# Minibinder interface with a RelE/ParE family toxin

The target is a type II toxin-antitoxin system RelE/ParE family toxin from Bacillota.

Target sequence: MYNILFYEDEEGNRPVESFINQLDVAALNNKNARVQLEQIIYCLNRLEDKGTRAGEKFTKRISGEIWELRPGNNRILFFGWNGNHFVLLHHFAKTTQKTPPREIVIARRRMDNWLARNGRSD

Starting binder sequence: DDDDDEPVPLSHYLWILTLARHAMARFAAAHPGELDSPRGRELRAILEFLERNRGERRLSRRRRERYKAILAEQ

The two are predicted to dock like this:
């Protein structure tokens, strides 16, 4: 079992959590939002159960320590921390087959910020 | 742990929260003006608990199963 954490910046903002919460509220009256939320919950469950061994449908290594969770047409970039944790760094909507470099830059900057503030023990 | 001491996985917490919001929305639509009925108070209590505990996600397996049963009654 892996534990999933949300990246939080120095001001307390949690961008991925905020996106999921907005989607959860929208799901009450929007079927497309409900489908997206269900896909995210399912992929999070697979990540919690199998980690990055969940298969190419669910996870893909993108660059260095950065991985990509693949719920439908949404993408969530994450990294492994402290052996049994994953930190969700950045969300974007899929528009191309390759992850745009700008999304990777955001995720790496957030990963570096997380590690500077929270340390690394593995 | 199975009962009390460990946080519930994020996916499990989000699922229960989604069920609770859906159940409350359906109840309010089907029974306007009955939010203070026994059923309305029960749904509100579940939602309030889940919202207050969102940060730590502490939800025992027993409470999770109880909530799922209550929410399925709709």
């Amino acid at each position: 079992m892996y534990n999933i954490l949300f990246y939080e910046d120095e001001e307390g903002n949690r961008p991925v959590e905020s996106f999921i919460n907005q989607l959860d509220v929208a799901a009450l009256n929007n079927k497309n939002a409900r489908v997206q939320l269900e896909q995210i919950i399912y992929c999070l469950n697979r990540l919690e159960d199998k980690g990055t061994r969940a298969g190419e449908k669910f996870t893909k290594r993108i660059s260095g320590e950065i991985w990509e969770l693949r719920p439908g047409n949404n993408r969530i970039l994450f990294f492994g921390w402290n052996g049994n944790h994953f930190v969700l760094l950045h969300h974007f909507a899929k528009t191309t087959q390759k992850t745009p470099p700008r999304e990777i830059v955001i995720a790496r900057r957030r990963m570096d910020n997380w590690l500077a503030r929270n340390g690394r023990s593995d | 742990d199975d009962d009390d001491d460990e946080p519930v996985p994020l996916s499990h917490y989000l699922w229960i929260l989604t069920l609770a919001r859906h159940a409350m929305a359906r109840f309010a639509a089907a029974h306007p003006g009955e939010l203070d009925s026994p059923r309305g108070r029960e749904l509100r209590a579940i939602l309030e608990f889940l919202e207050r505990n969102r940060g730590e996600r502490r939800l025992s397996r027993r409470r999770r199963e109880r909530y799922k049963a209550i929410l399925a009654e709709q």

All structures and effects on binding described here are predicted by a model, and none is measured in a laboratory.

## Helix 1 and its surroundings

The design L10T+S11T scores far below the starting binder. Originally, binder Leu10 rests against target Ile4, Phe6 and Leu44, while binder Ser11 hydrogen-bonds to target Glu48. With both threonines, the binder cannot be placed reliably. Lost hydrophobic bulk or β-branching in the helix could be responsible.

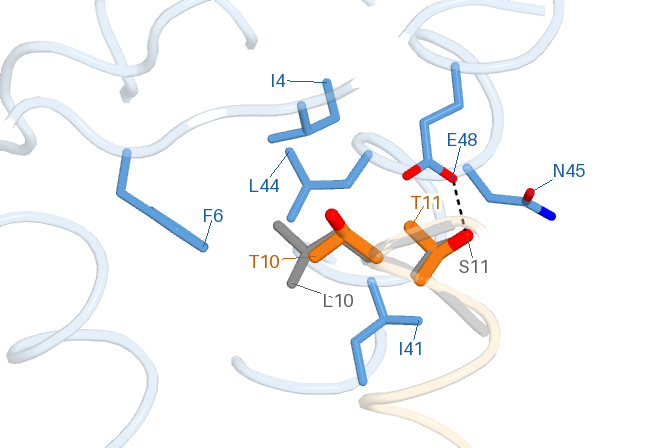
L10T+S11T near target Ile4, Phe6, Leu44 and Glu48, with old side chains gray, new ones orange and target residues blue. The close-ups each come from a single predicted structure, whose polar contacts are dashed; a bond that most other predictions lack is treated as absent in the text.

H22R+E51I outperforms the start in silico and becomes the running best. Binder Arg22 keeps the histidine's contact with target Arg34, despite their like charges, and adds a salt bridge to target Glu38. Binder position 51 has no lasting target contact before or after, so the arginine is the likelier contributor, though neither change is tested alone.

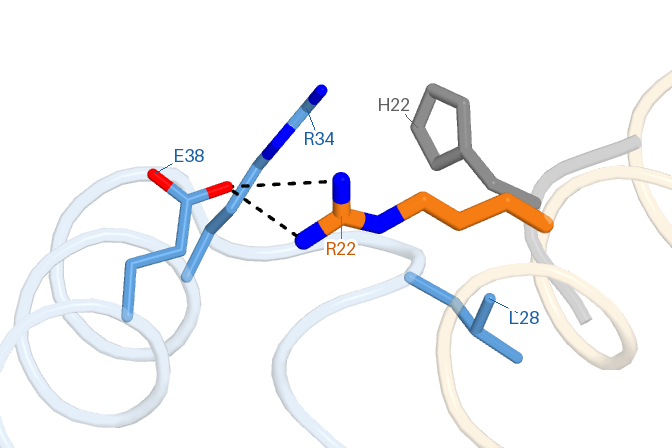
H22R beside target Leu28, Arg34 and Glu38.

R26A scores about level with the running best and is not kept. Neither side chain engages the target steadily, which probably explains the indifference.

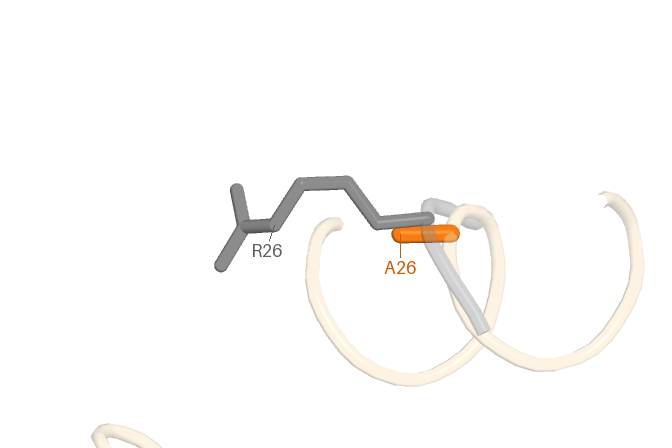
R26A, with no target residue near enough to draw.

L14M is computed to be unfavorable. Binder Leu14 lies against target Ile20 and Ile41, and methionine retains both while also reaching target Leu44. The extra contact brings no net benefit, perhaps because a flexible side chain costs more to hold in place.

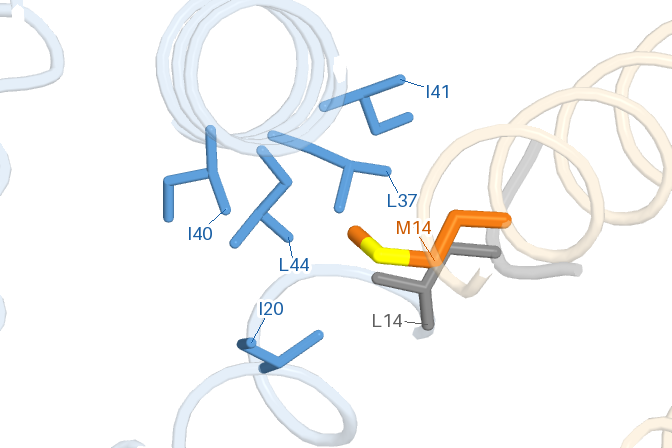
L14M among target Ile20, Leu37, Ile41 and Leu44.

L10R is strongly disfavored by the calculation, and no dependable binding arrangement emerges. The likely cause is a charge placed where leucine covers the hydrophobic patch of target Ile4, Phe6 and Leu44.

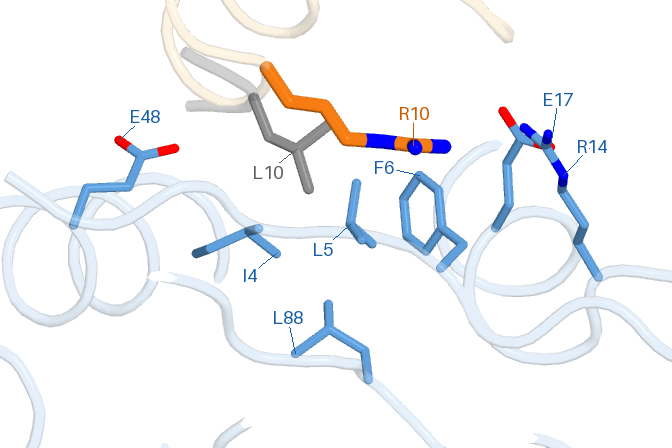
L10R laid onto the earlier design's pose, near target Ile4, Phe6 and Glu48.

With L14V, the design is far inferior by the score. Valine still touches target Ile41 but loses target Ile20. Taken with the methionine result, this suggests that the site needs leucine's particular reach and shape as well as its hydrophobicity.

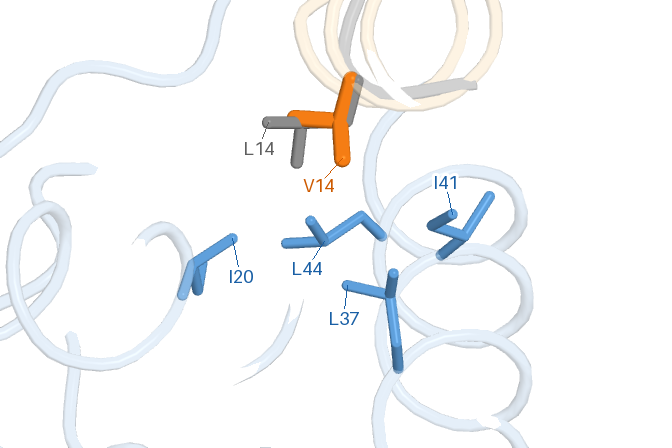
L14V among target Ile20, Leu37, Ile41 and Leu44.

E6V+T18S scores above the running best, and both changes carry forward. Binder Ser18 preserves threonine's hydrogen bond to target Asp24 and adds one to target Arg34. Nearby, binder Arg21 and Arg22 gain contact with target Val25 and Leu28, respectively, although the salt bridge to target Glu38 disappears. Binder position 6 forms no steady contact either way, so serine may be improving the helix's fit, but its effect is not isolated.

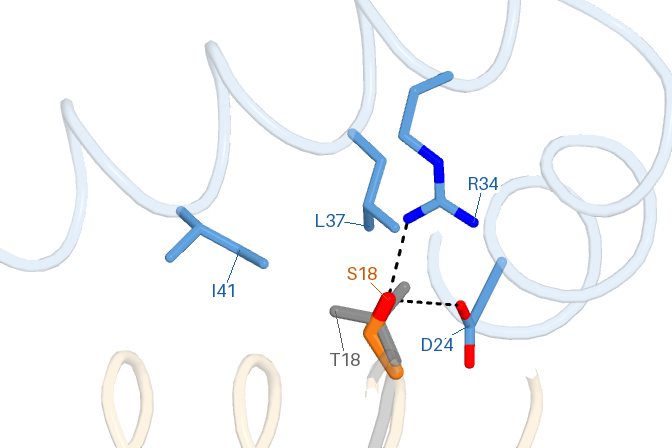
T18S near target Asp24, Arg34, Leu37 and Ile41.

## Helices 1 and 2 and the N-terminal loop

R22I+R54K underperforms by a wide margin in silico. In the running best, binder Arg22 lies against target Leu28 and Arg34, and binder Arg54 forms a salt bridge with target Glu17. The variant's placement is too uncertain to show which replacement does the damage.

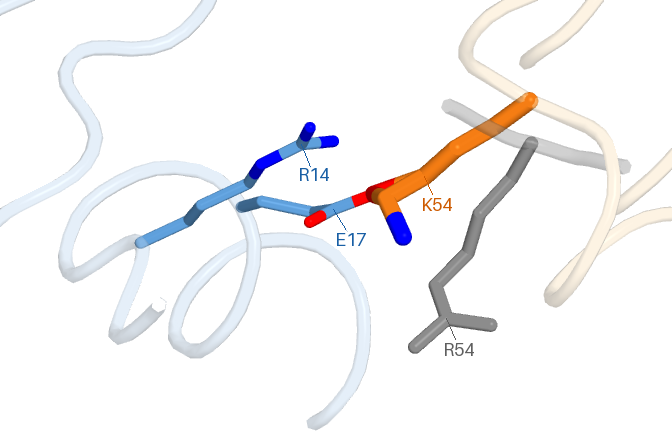
R54K near target Arg14 and Glu17.

P9T+R21N scores far below the running best. Binder Arg21 forms a salt bridge with target Asp24, hydrogen-bonds to target Asn21 and lies along target Val25 and Leu28. The shorter, neutral asparagine manages only a hydrogen bond to Asp24 and contact with Leu28. That loss is a plausible cause, but binder position 9 also shifts from target Met1 to Glu48, and binder Ser18 loses its bond to target Asp24.

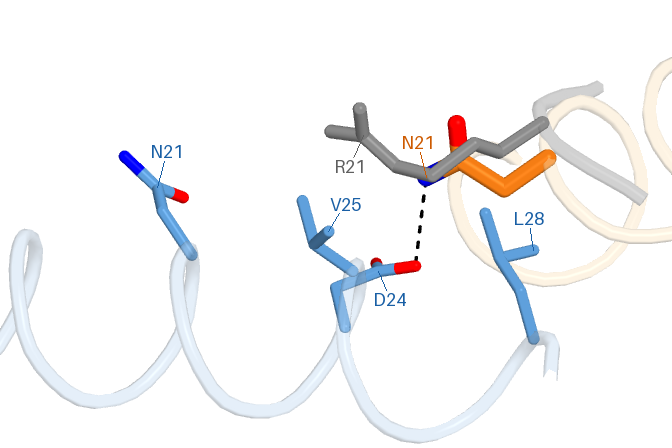
R21N beside target Asn21, Asp24, Val25 and Leu28.

L10R, repeated on the current running best, is again computed to be highly unfavorable. Leucine's contacts with target Ile4, Phe6 and Leu44 give way to an unreliable complex, reinforcing the inference that this patch tolerates a charge poorly.

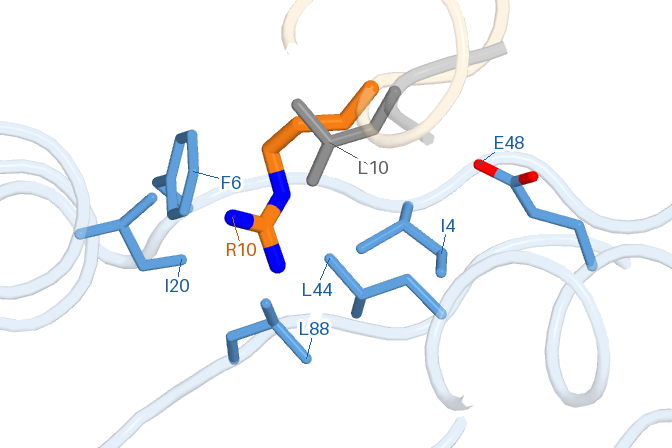
L10R overlaid on the earlier design's pose, near target Ile4, Phe6, Ile20 and Leu44.

For R22S+A25L, the result is far inferior by the score. Binder Ser22 only grazes target Leu28 and Arg34, where arginine makes fuller contact, and binder Leu25 meets target Leu28 as alanine already does. Hydrogen bonds from binder Ser18 to target Asp24 and from binder Arg21 to target Asn21 also vanish, so either change may unsettle this stretch of helix.

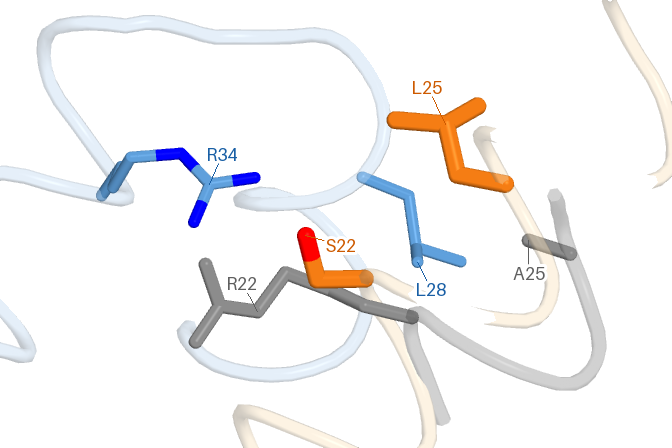
R22S+A25L next to target Leu28 and Arg34.

L14M+R54H is disfavored by the calculation. Binder Met14 again adds target Leu44 to its contacts. Binder His54 exchanges the salt bridge with target Glu17 for a hydrogen bond and touches target Phe6. Since L14M is unfavorable alone in an earlier design, the histidine's own effect remains unclear.

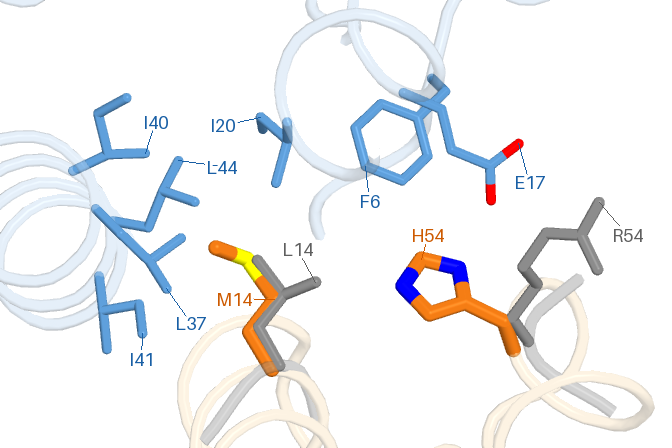
L14M+R54H with target Phe6, Glu17, Ile20, Ile41 and Leu44.

L10Y underperforms in silico, though less severely than arginine at this position. Tyrosine keeps leucine's contacts with target Ile4, Phe6 and Leu44 and extends to target Ile20. The contacts do not explain the decline, but a rigid ring with a polar tip may suit the patch less well.

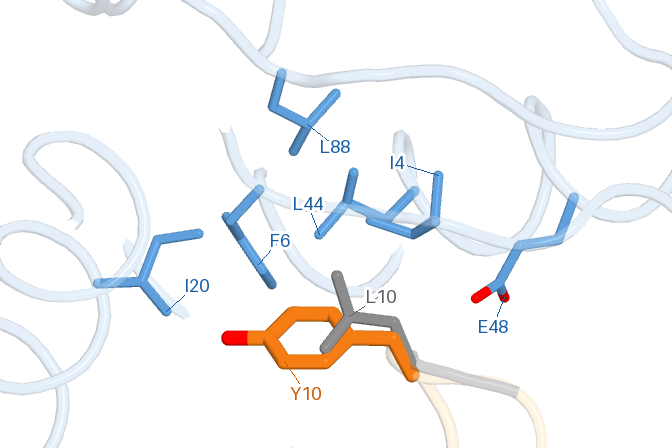
L10Y among target Ile4, Phe6, Ile20 and Leu44.

## The end of helix 2 and the adjoining loop

R57Y is superior by the score and becomes the running best. Binder Arg57 hydrogen-bonds to the backbone of target Ile4, whereas tyrosine sits against target Phe6 and hydrogen-bonds to target Glu17. A ring bearing a hydroxyl seems well matched to these neighboring aromatic and acidic residues.

Other contacts shift too. Binder Arg54 trades its salt bridge with target Glu17 for a hydrogen bond to target Asn21, and binder Gly55 gains a backbone hydrogen bond to target Arg14. Binder Leu10 and Ala25 lose contact with target Leu44 and Leu28, respectively.

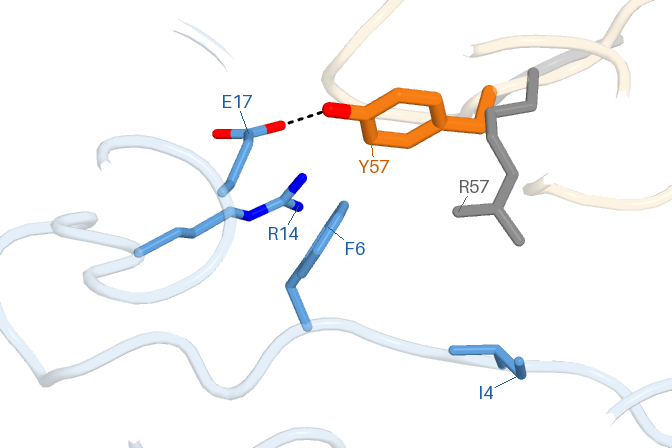
R57Y near target Ile4, Phe6, Arg14 and Glu17.

G55S+K68E scores below the running best. Binder Ser55 merely brushes target Arg14, losing glycine's backbone hydrogen bond, perhaps because that bond needs a geometry glycine adopts more easily. Binder position 68 has no steady target contact in either form, although its charge reversal could still matter.

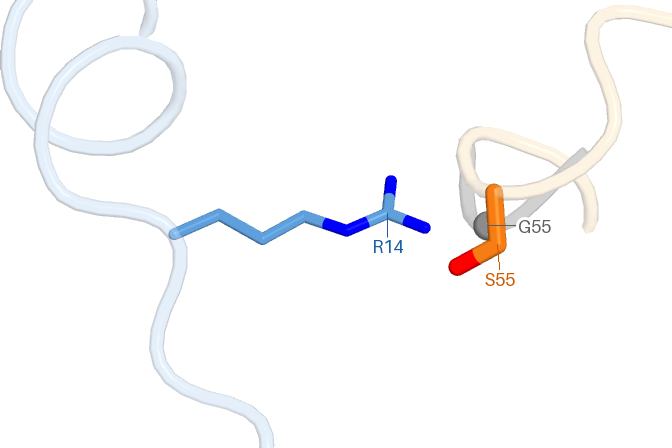
G55S beside target Arg14.

## Helix 1 and the loop leading into it

S11Y+L17M is heavily disfavored by the calculation, leaving the binder without a trustworthy placement. Binder Ser11 fits against target Leu44 and Asn45 and hydrogen-bonds to target Asn45 and Glu48, while binder Leu17 hardly reaches target Asp24. Crowding by the tyrosine is the likelier explanation, though the methionine cannot be excluded.

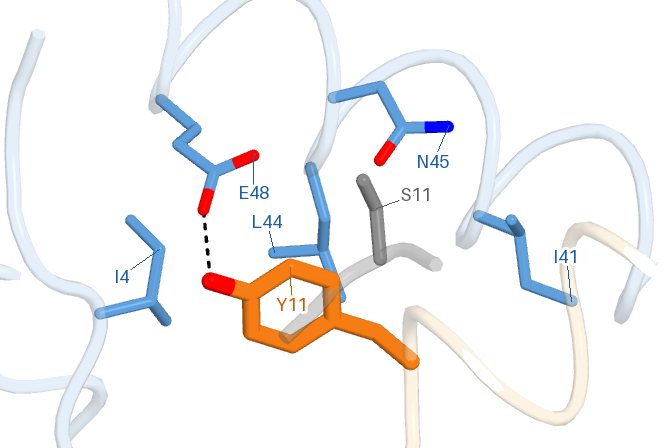
S11Y near target Ile41, Leu44, Asn45 and Glu48.

P9R+R22E is computed to be unfavorable. Binder Arg9 keeps proline's contacts with target Met1 and Glu48, adding a hydrogen bond to target Asn45 and a salt bridge to target Asp49. Binder Glu22, however, only skims target Leu28 and loses target Arg34 despite their opposite charges. That loss, or the loss of proline's rigidity, may outweigh the new bonds.

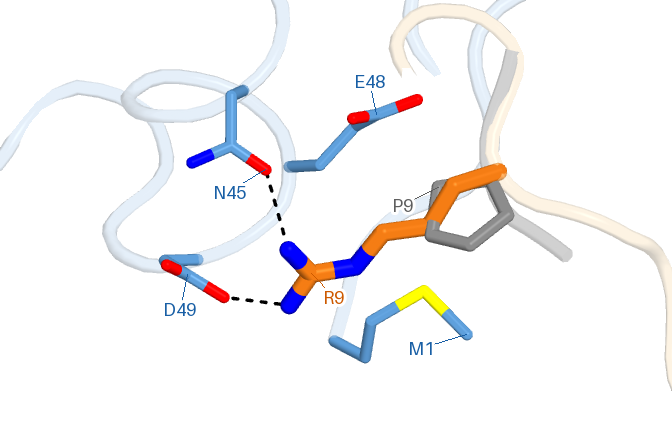
P9R with target Met1, Asn45, Glu48 and Asp49.

P9A+S11P scores far below the running best. Binder Ala9 loses target Met1 and scarcely meets target Glu48. Binder Pro11 still touches target Leu44 and Asn45, but it has neither a hydroxyl nor a backbone NH, and serine's hydrogen bonds disappear. Binder Leu10 also loses its backbone bond to target Glu48, which suggests that anchoring the start of the helix on this glutamate matters.

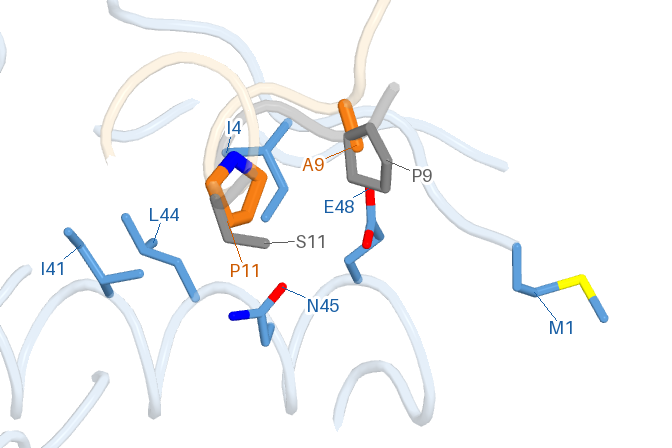
P9A+S11P near target Met1, Leu44, Asn45 and Glu48.

## The whole interface

The best design overall is E6V+T18S+H22R+E51I+R57Y. It scores far above the start, and its interface is predicted with confidence.

Final binder sequence: DDDDDVPVPLSHYLWILSLARRAMARFAAAHPGELDSPRGRELRAILEFLIRNRGEYRLSRRRRERYKAILAEQ

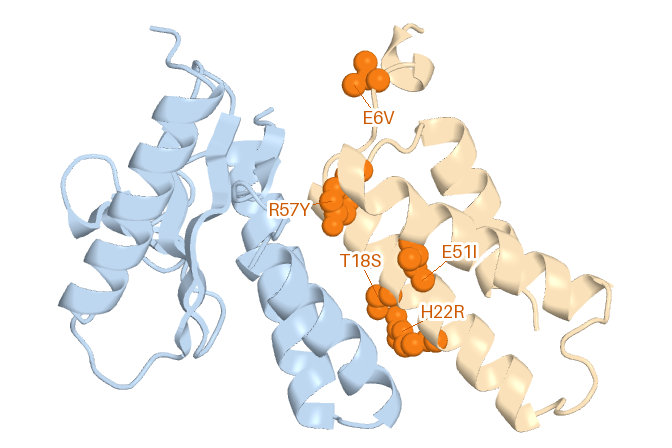
The final complex, with the target pale blue, the binder pale orange and side chains that differ from the start as orange spheres.

The predictions favor a hydrophobic center of two binder leucines: Leu10 on target Ile4 and Phe6, and Leu14 on target Ile20 and Ile41. Beside them, binder Pro9 meets target Met1, the small Ser11 bonds to target Asn45 and Glu48, and the backbone at the start of helix 1 also engages Glu48.

Further along, long side chains are preferred, with binder Arg21 pairing with target Asp24 and binder Arg22 lying against target Leu28 and Arg34. Around the end of helix 2, the favored arrangement has binder Arg54 and Gly55 making backbone bonds to target Arg14, and the aromatic binder Tyr57 spanning target Phe6 and Glu17.

The calculations argue against arginine or tyrosine at binder position 10 and against methionine or valine at 14. On the less direct evidence of paired changes, they also discourage replacing binder Pro9 or Gly55, putting a bulky, β-branched or proline residue at 11, and shortening the arginines at 21 and 22. Extra contacts alone do not ensure better predicted binding, and the fit of each side chain appears to matter more.